A binder for this site on the Knr4/Smi1-like domain-containing protein from Gordonia sp. had to cope with mixed chemistry. Methionine, valine and tyrosine side chains offered nonpolar surface, glycines left backbone accessible, and nearby arginines lay among acidic residues. The starting design was a helical minibinder of 75 residues.

Target sequence: MEAFQSEGLTPWTALQVQELAAHVDHTLPADLVRFLTEQGSGYVSMRVVPGTSGNGMVGAFCSFQEIVDRFGADYEWVPPGYLAFAYGAGGRLCVELGSETTSRIHWADFDLGEELGLEASDTSEAIMELLFDSLEEFMADFGNWPIV

Starting binder: MVEDIENMDVEEAIERFREIFKLEPDEVKDEDIRELIEIVRKFMDEYEDDPEKARILRDIFERLLYYLWKLYKSQ

Co-folded model of the target and the binder:
């Protein structure tokens, strides 16, 4: 929590959250809604994603417009049922949709996607690495990720 | 290299970023990439209400992050 406050993220409005839910045609997990409205989007100190040492980095939490521009895009390899909400290099940080209360957090590994030979319109569960069982666990750990 | 860019209009800045991207990541200094990231963030804030420019600037931002990532991985 404290690491996010030092990054100066901009909380989302309730209208933006409602528009996102309508856009993805899902009830958003309650913990994601709390994250968006309490922390939100913006640029952060570039950090190394755990679990796949050296394969990924996070440097931004997506604005509403960034999510809308990319959801359902032909390029991203992220399968249905996930929502990419942060990025930097080498992949996307994604929340698993489908739960009304908690969000499991995955890293979509774009280096692995290239290794597998994925084409622009492909999606693949094989690139999805589960990192955290909840957004709360992610938020508690994010400040410990090495800063680049 | 980088000081001139922040004083350009957005059209000139975009072209200068494209010229920089002709270099390989290992041909650009870490400190220059970090300054370029801050410069493009300022343009992104300035042009957030211009959809065409905002999209181009976000693409430049992501590419600069890719450059920083490549430099990190080379260590």

Nothing was measured in the lab: every structure was modelled and every effect was judged by computation. Each step made one replacement in the incumbent, the best design up to that point, and was compared with it.

## Step 1: Y72→F

Binder Y72, on helix 3, packed against the target's V48, M57 and V148. Replacing it with phenylalanine was predicted to destabilize the complex severely, and the starting design remained the incumbent. The variant could not be placed on the target with confidence. Only a hydroxyl had been removed, which suggested that this group mattered, although the modelled contacts did not reveal how.

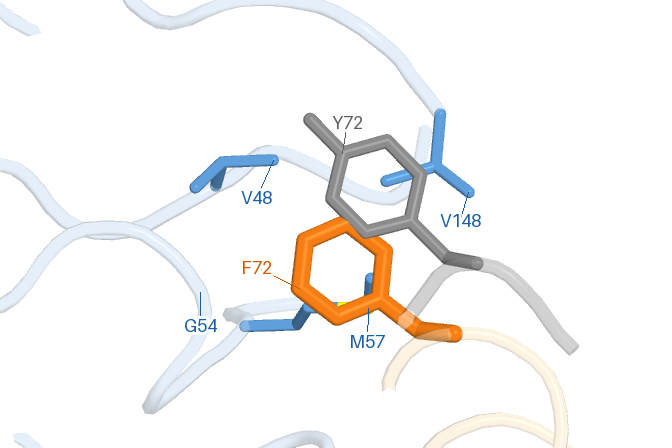
Y72→F laid onto the earlier pose near target V48, M57 and V148, with the old side chain gray, the new one orange and target residues blue. Here and below, any dashes link polar atoms that lie close in one sampled model; the description keeps to bonds found in a majority of the models.

## Step 2: L65→S

In the middle of helix 3, binder L65 rested on target M46 and G88. Serine here was expected to enhance affinity, and it was carried forward.

S65 still touched M46, and the surrounding contacts shifted. Binder R41 gained a hydrogen bond to the backbone of target G59, binder D45 gained one to target Y43, and binder F61 moved its packing from Y43 to M46. Binder E62 lost its salt bridge to target R70, and binder W69 left target A89. A smaller side chain may have let the helix settle more comfortably against the target.

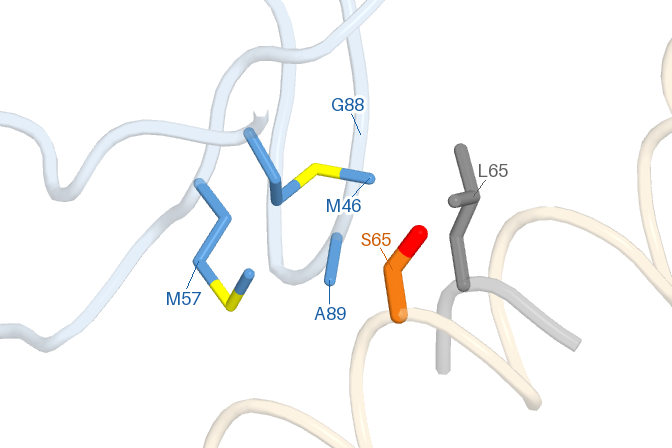
L65→S beside target M46, M57, G88 and A89.

## Step 3: R58→Q

Binder R58, also on helix 3, formed a salt bridge with target D69, hydrogen-bonded to the backbone of F71, and packed on E66, F71 and Y87. The glutamine variant was predicted to stabilize the complex and became the incumbent.

Q58 hydrogen-bonded to target E66 and R70 and packed against R70 and Y87, while binder D59 and E62 both gained salt bridges to R70. A neutral amide can donate a hydrogen bond to an acid and accept one from an arginine, so it probably suited this mixed patch better than a positive charge.

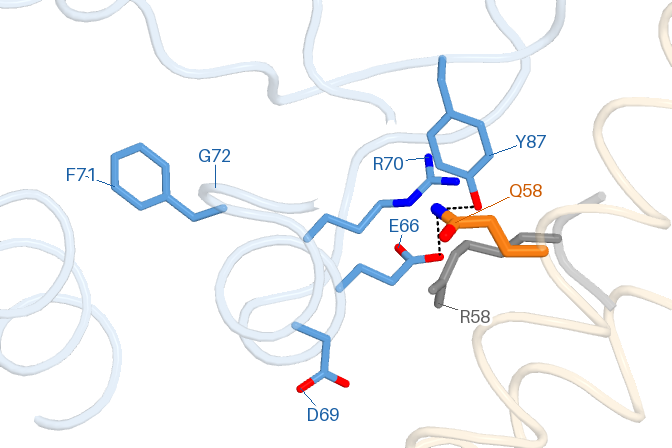
R58→Q among target E66, D69, R70 and Y87.

## Step 4: Y72→K

In the incumbent, binder Y72 lay against target V48 and V148. A sharp reduction in affinity was expected with lysine, which was discarded. K72 only grazed V48, probably because a flexible, charged chain could not reproduce the fit of tyrosine against the valines.

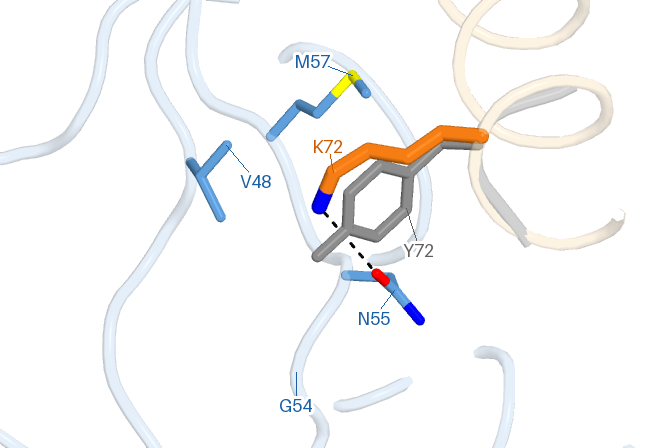
Y72→K near target V48 and M57, with the old binder laid onto the new pose.

## Step 5: E48→T

Binder E48 sat in the loop between helices 2 and 3, in only glancing contact with target S63 and Q65. Threonine was predicted to destabilize the complex greatly and was not kept. No reliable binding arrangement emerged. Such faint contacts did not explain the loss, though a residue branched close to the backbone might have altered the loop's shape.

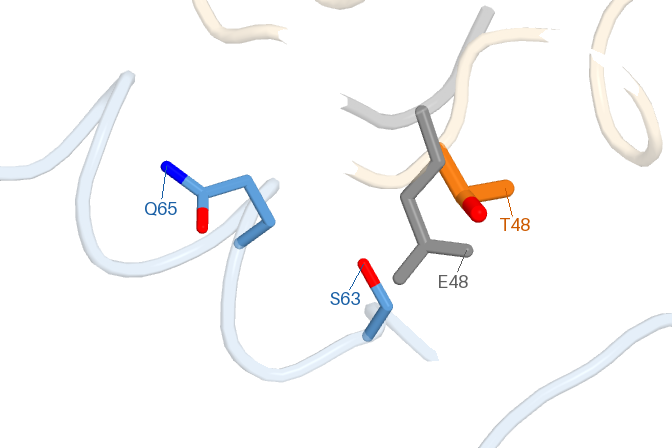
E48→T laid onto the earlier pose beside target S63 and Q65.

## Step 6: Y72→L

This replacement put leucine where binder Y72 met target V48 and V148. Expected affinity fell steeply, so tyrosine stayed. The model found no dependable placement for the variant. Together with phenylalanine and lysine, leucine suggested that the position needed tyrosine's particular combination of ring and hydroxyl, beyond simple hydrophobic bulk.

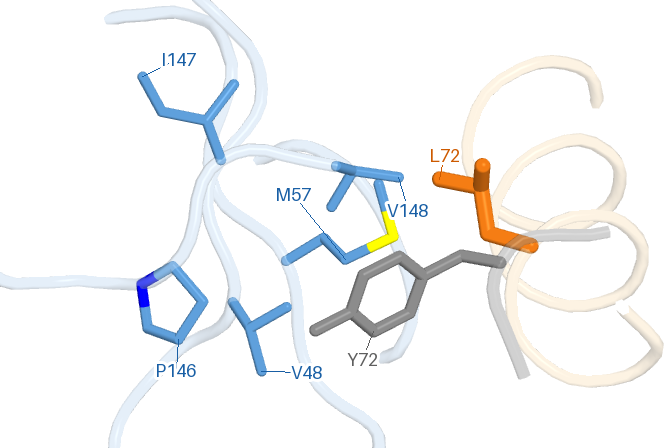
Y72→L laid onto the earlier pose near target V48, M57 and V148.

## Step 7: F61→K

The ring of binder F61, on helix 3, packed on target M46, A60 and Y87. With lysine in its place, the complex was predicted to be far less stable, and the incumbent stood. The variant's position on the target was uncertain. Losing a broad ring and bringing a charge into a largely nonpolar patch were both likely costs.

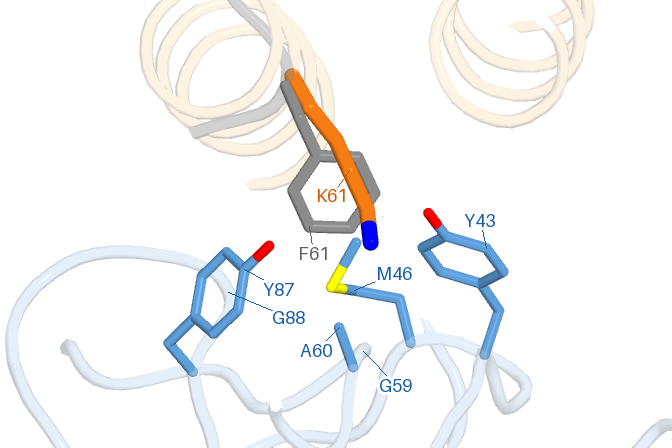
F61→K laid onto the earlier pose near target M46, A60 and Y87.

## Step 8: E62→S

Binder E62, the next residue along helix 3, made salt bridges with target R70 and R92 and leaned on Y87. Shortening it to serine was expected to reduce affinity drastically, and the replacement was dropped. No convincing complex was modelled. Serine had neither the charge nor the reach of glutamate, which presumably left the target arginines without their partner.

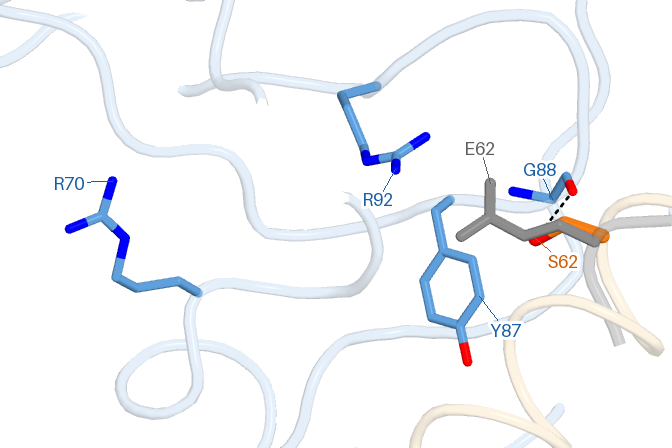
E62→S beside target R70, Y87 and R92.

## Step 9: E62→R

Arginine reversed the charge of binder E62, which paired with target R70 and R92 and touched Y87. The prediction was a strongly destabilized complex, so glutamate was retained. Again there was no trustworthy binding arrangement. Arginine supplied length but would be repelled by the target's own arginines, so both replacements at this position pointed to a need for negative charge.

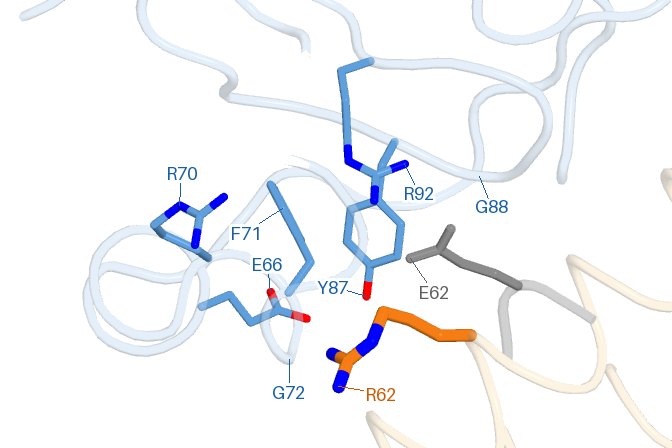
E62→R facing target R70, Y87 and R92.

## Step 10: L68→R

Binder L68, on helix 3, packed against target M46 and V148. Arginine was expected to reduce affinity by a wide margin and was set aside.

R68 still touched V148 and hydrogen-bonded to its backbone, but the M46 contact disappeared, and binder R34 lost its own bond to that backbone. The new arginine seemed to have displaced an existing partner while giving up nonpolar packing. A new hydrogen bond need not be a net gain.

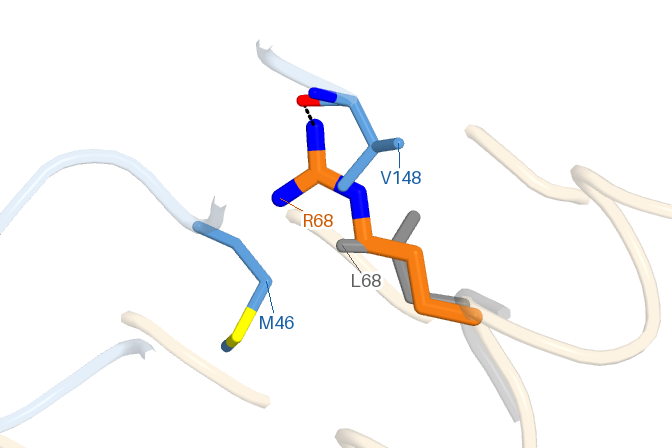
L68→R next to target M46 and V148.

## Step 11: D59→E

On helix 3, binder D59 formed a salt bridge with target R70. Lengthening it to glutamate was predicted to leave stability essentially unchanged, and the incumbent was kept.

E59 had no consistent contact with the target. Binder E62 also lost its bridge to R70, and binder M44 left target Y43. In possible compensation, binder E48 packed on target Q65, and binder R55 was no longer close to the like charge of R70. The salt bridges to R70 therefore appeared dispensable.

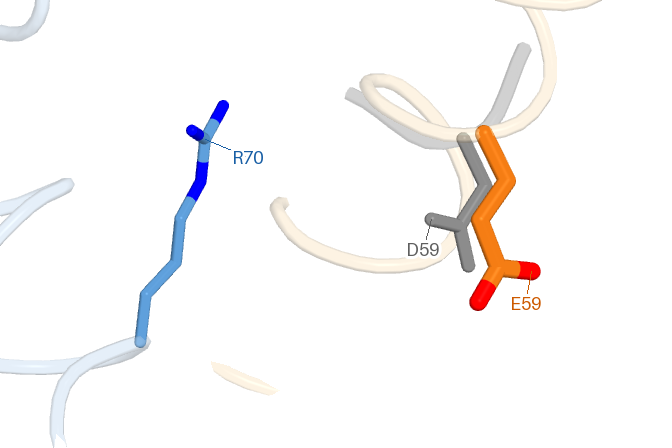
D59→E near target R70.

## Step 12: F61→Y

Tyrosine added a hydroxyl to binder F61, whose ring contacted target M46, A60 and Y87. Affinity was expected to stay about the same, so phenylalanine remained.

Y61 preserved that packing and added a hydrogen bond to the backbone of target G59. The bond may only have repaid the cost of taking the hydroxyl out of water. Set beside the lysine result, this suggested that the ring was what mattered.

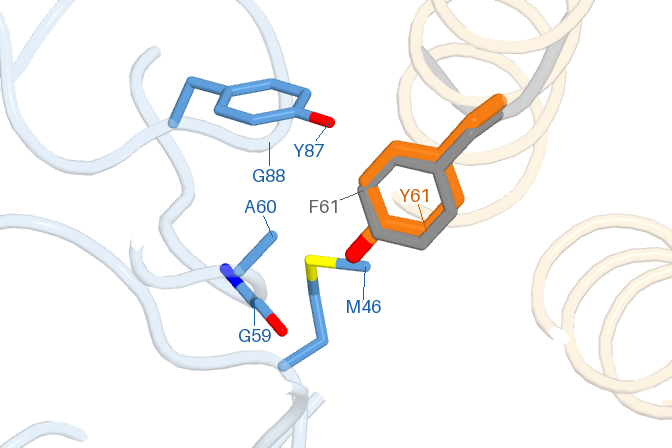
F61→Y among target M46, G59, A60 and Y87.

## Step 13: I37→Y

Binder I37, on helix 2, only brushed target M46. A large destabilization of the complex was predicted for tyrosine, which was rejected. The variant could not be positioned reliably. The slight original contact offered no explanation, but the larger ring may have crowded the interface or the binder's own helices.

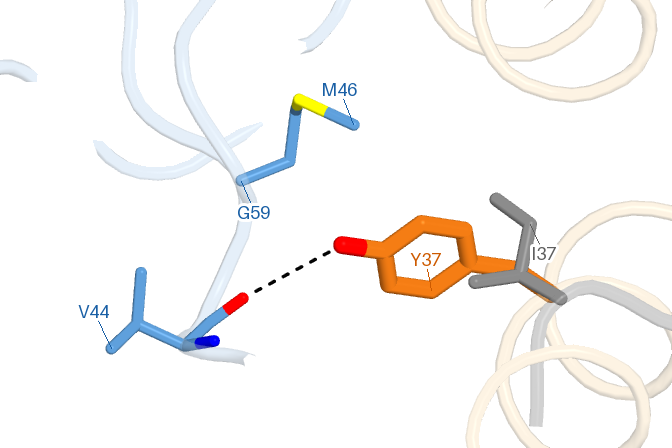
I37→Y near target V44, M46 and G59.

## Step 14: D45→M

Farther along helix 2, binder D45 hydrogen-bonded to target Y43. Methionine was expected to reduce affinity, though less severely than the previous replacement, and aspartate stayed.

M45 hardly met Y43, and binder F61 shifted from target M46 back onto Y43, undoing a change seen in step 2. The aspartate's hydrogen bond had probably helped to hold the preferred arrangement, a role for which methionine was poorly equipped.

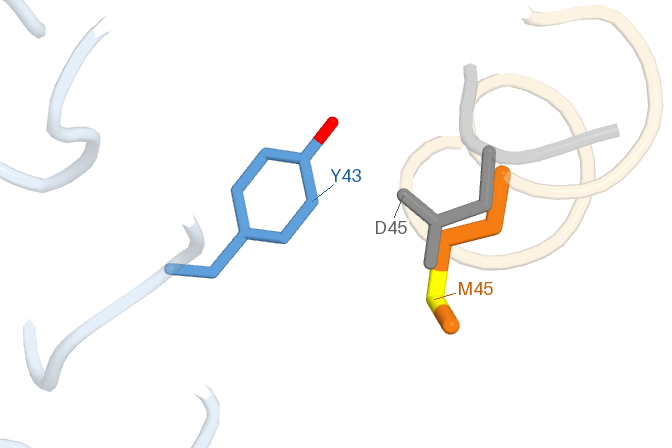
D45→M beside target Y43.

## Step 15: R41→Q

Binder R41, on helix 2, packed on target Y43 and hydrogen-bonded to the backbone of V44 and G59. Glutamine was predicted to stabilize the complex, and this variant took over as the incumbent.

Q41 kept the packing on Y43 and formed a backbone hydrogen bond with it. Binder D45 gained packing on Y43, and binder E48 hydrogen-bonded to target S63 and packed on Q65. Target R70 lost its packing with binder Q58, its salt bridge with D59 and its unfavorable proximity to R55. The shorter, neutral side chain may have allowed helix 2 and the following loop to sit closer.

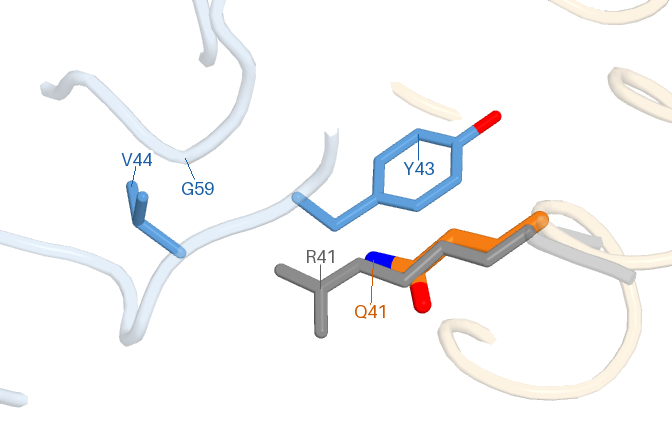
R41→Q near target Y43, V44 and G59.

## Step 16: P51→K

Binder P51, at the start of helix 3, had no persistent contact with the target. Enhanced affinity was expected from lysine, and the replacement was adopted.

K51 packed against target D69, while binder E48 lost its hydrogen bond to target S63 and binder L68 lost contact with target M46. A positive charge near an aspartate plausibly helped, although no salt bridge was modelled. Removing proline could also have changed how the helix began.

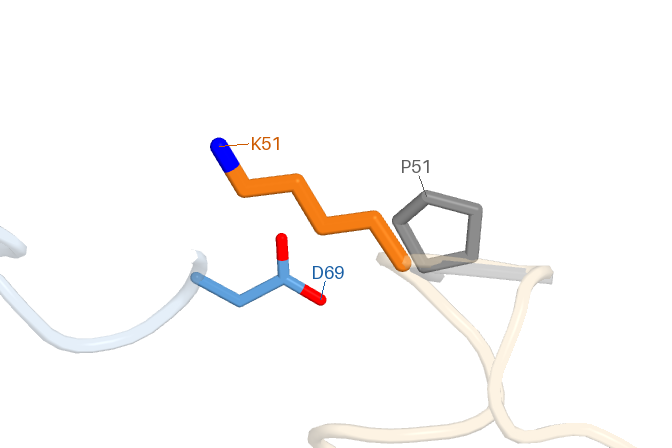
P51→K beside target D69.

## What the predictions favored

The best design carried R41→Q + P51→K + R58→Q + L65→S. It was predicted to form a far more stable complex than the starting design, and its interface was modelled with confidence.

Final binder: MVEDIENMDVEEAIERFREIFKLEPDEVKDEDIRELIEIVQKFMDEYEDDKEKARILQDIFERLSYYLWKLYKSQ

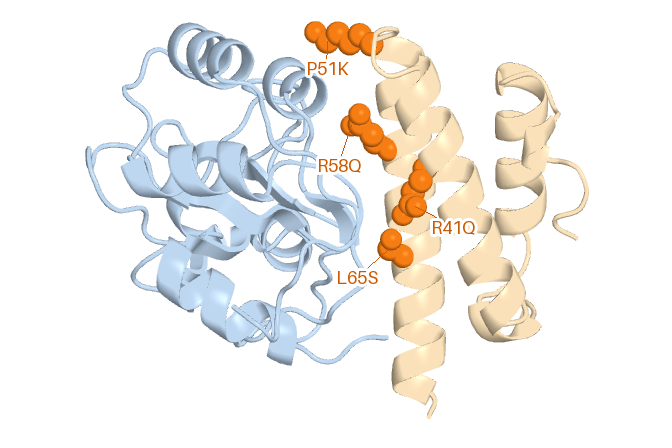
The whole final complex, with the target pale blue, the binder pale orange and the side chains that differ from the start as orange spheres.

On binder helix 3, the predictions favored an aromatic ring at 61 against target M46, A60 and Y87, an acid at 62 facing target R92, and leucine at 68 and tyrosine at 72 against target V148. Binder W69 on target N55 and M57, and binder R34 on the V148 backbone, also contributed contacts but were never varied.

Around these, the preference was for modest polar side chains. Serine at binder position 65 ended up hydrogen-bonded to the backbone of target G88, glutamine at 58 lay between target E66 and R70, and glutamine at 41 and aspartate at 45 engaged target Y43. Lysine at 51 suited the neighborhood of target D69.

The predictions argued against positive charge at binder positions 61, 62, 68 and 72, against giving up the acid at 62, and against even a close substitute for Y72. They also disfavored methionine at 45, tyrosine at 37 and threonine at 48, the last two at positions whose light contact with the target had made them look free to change.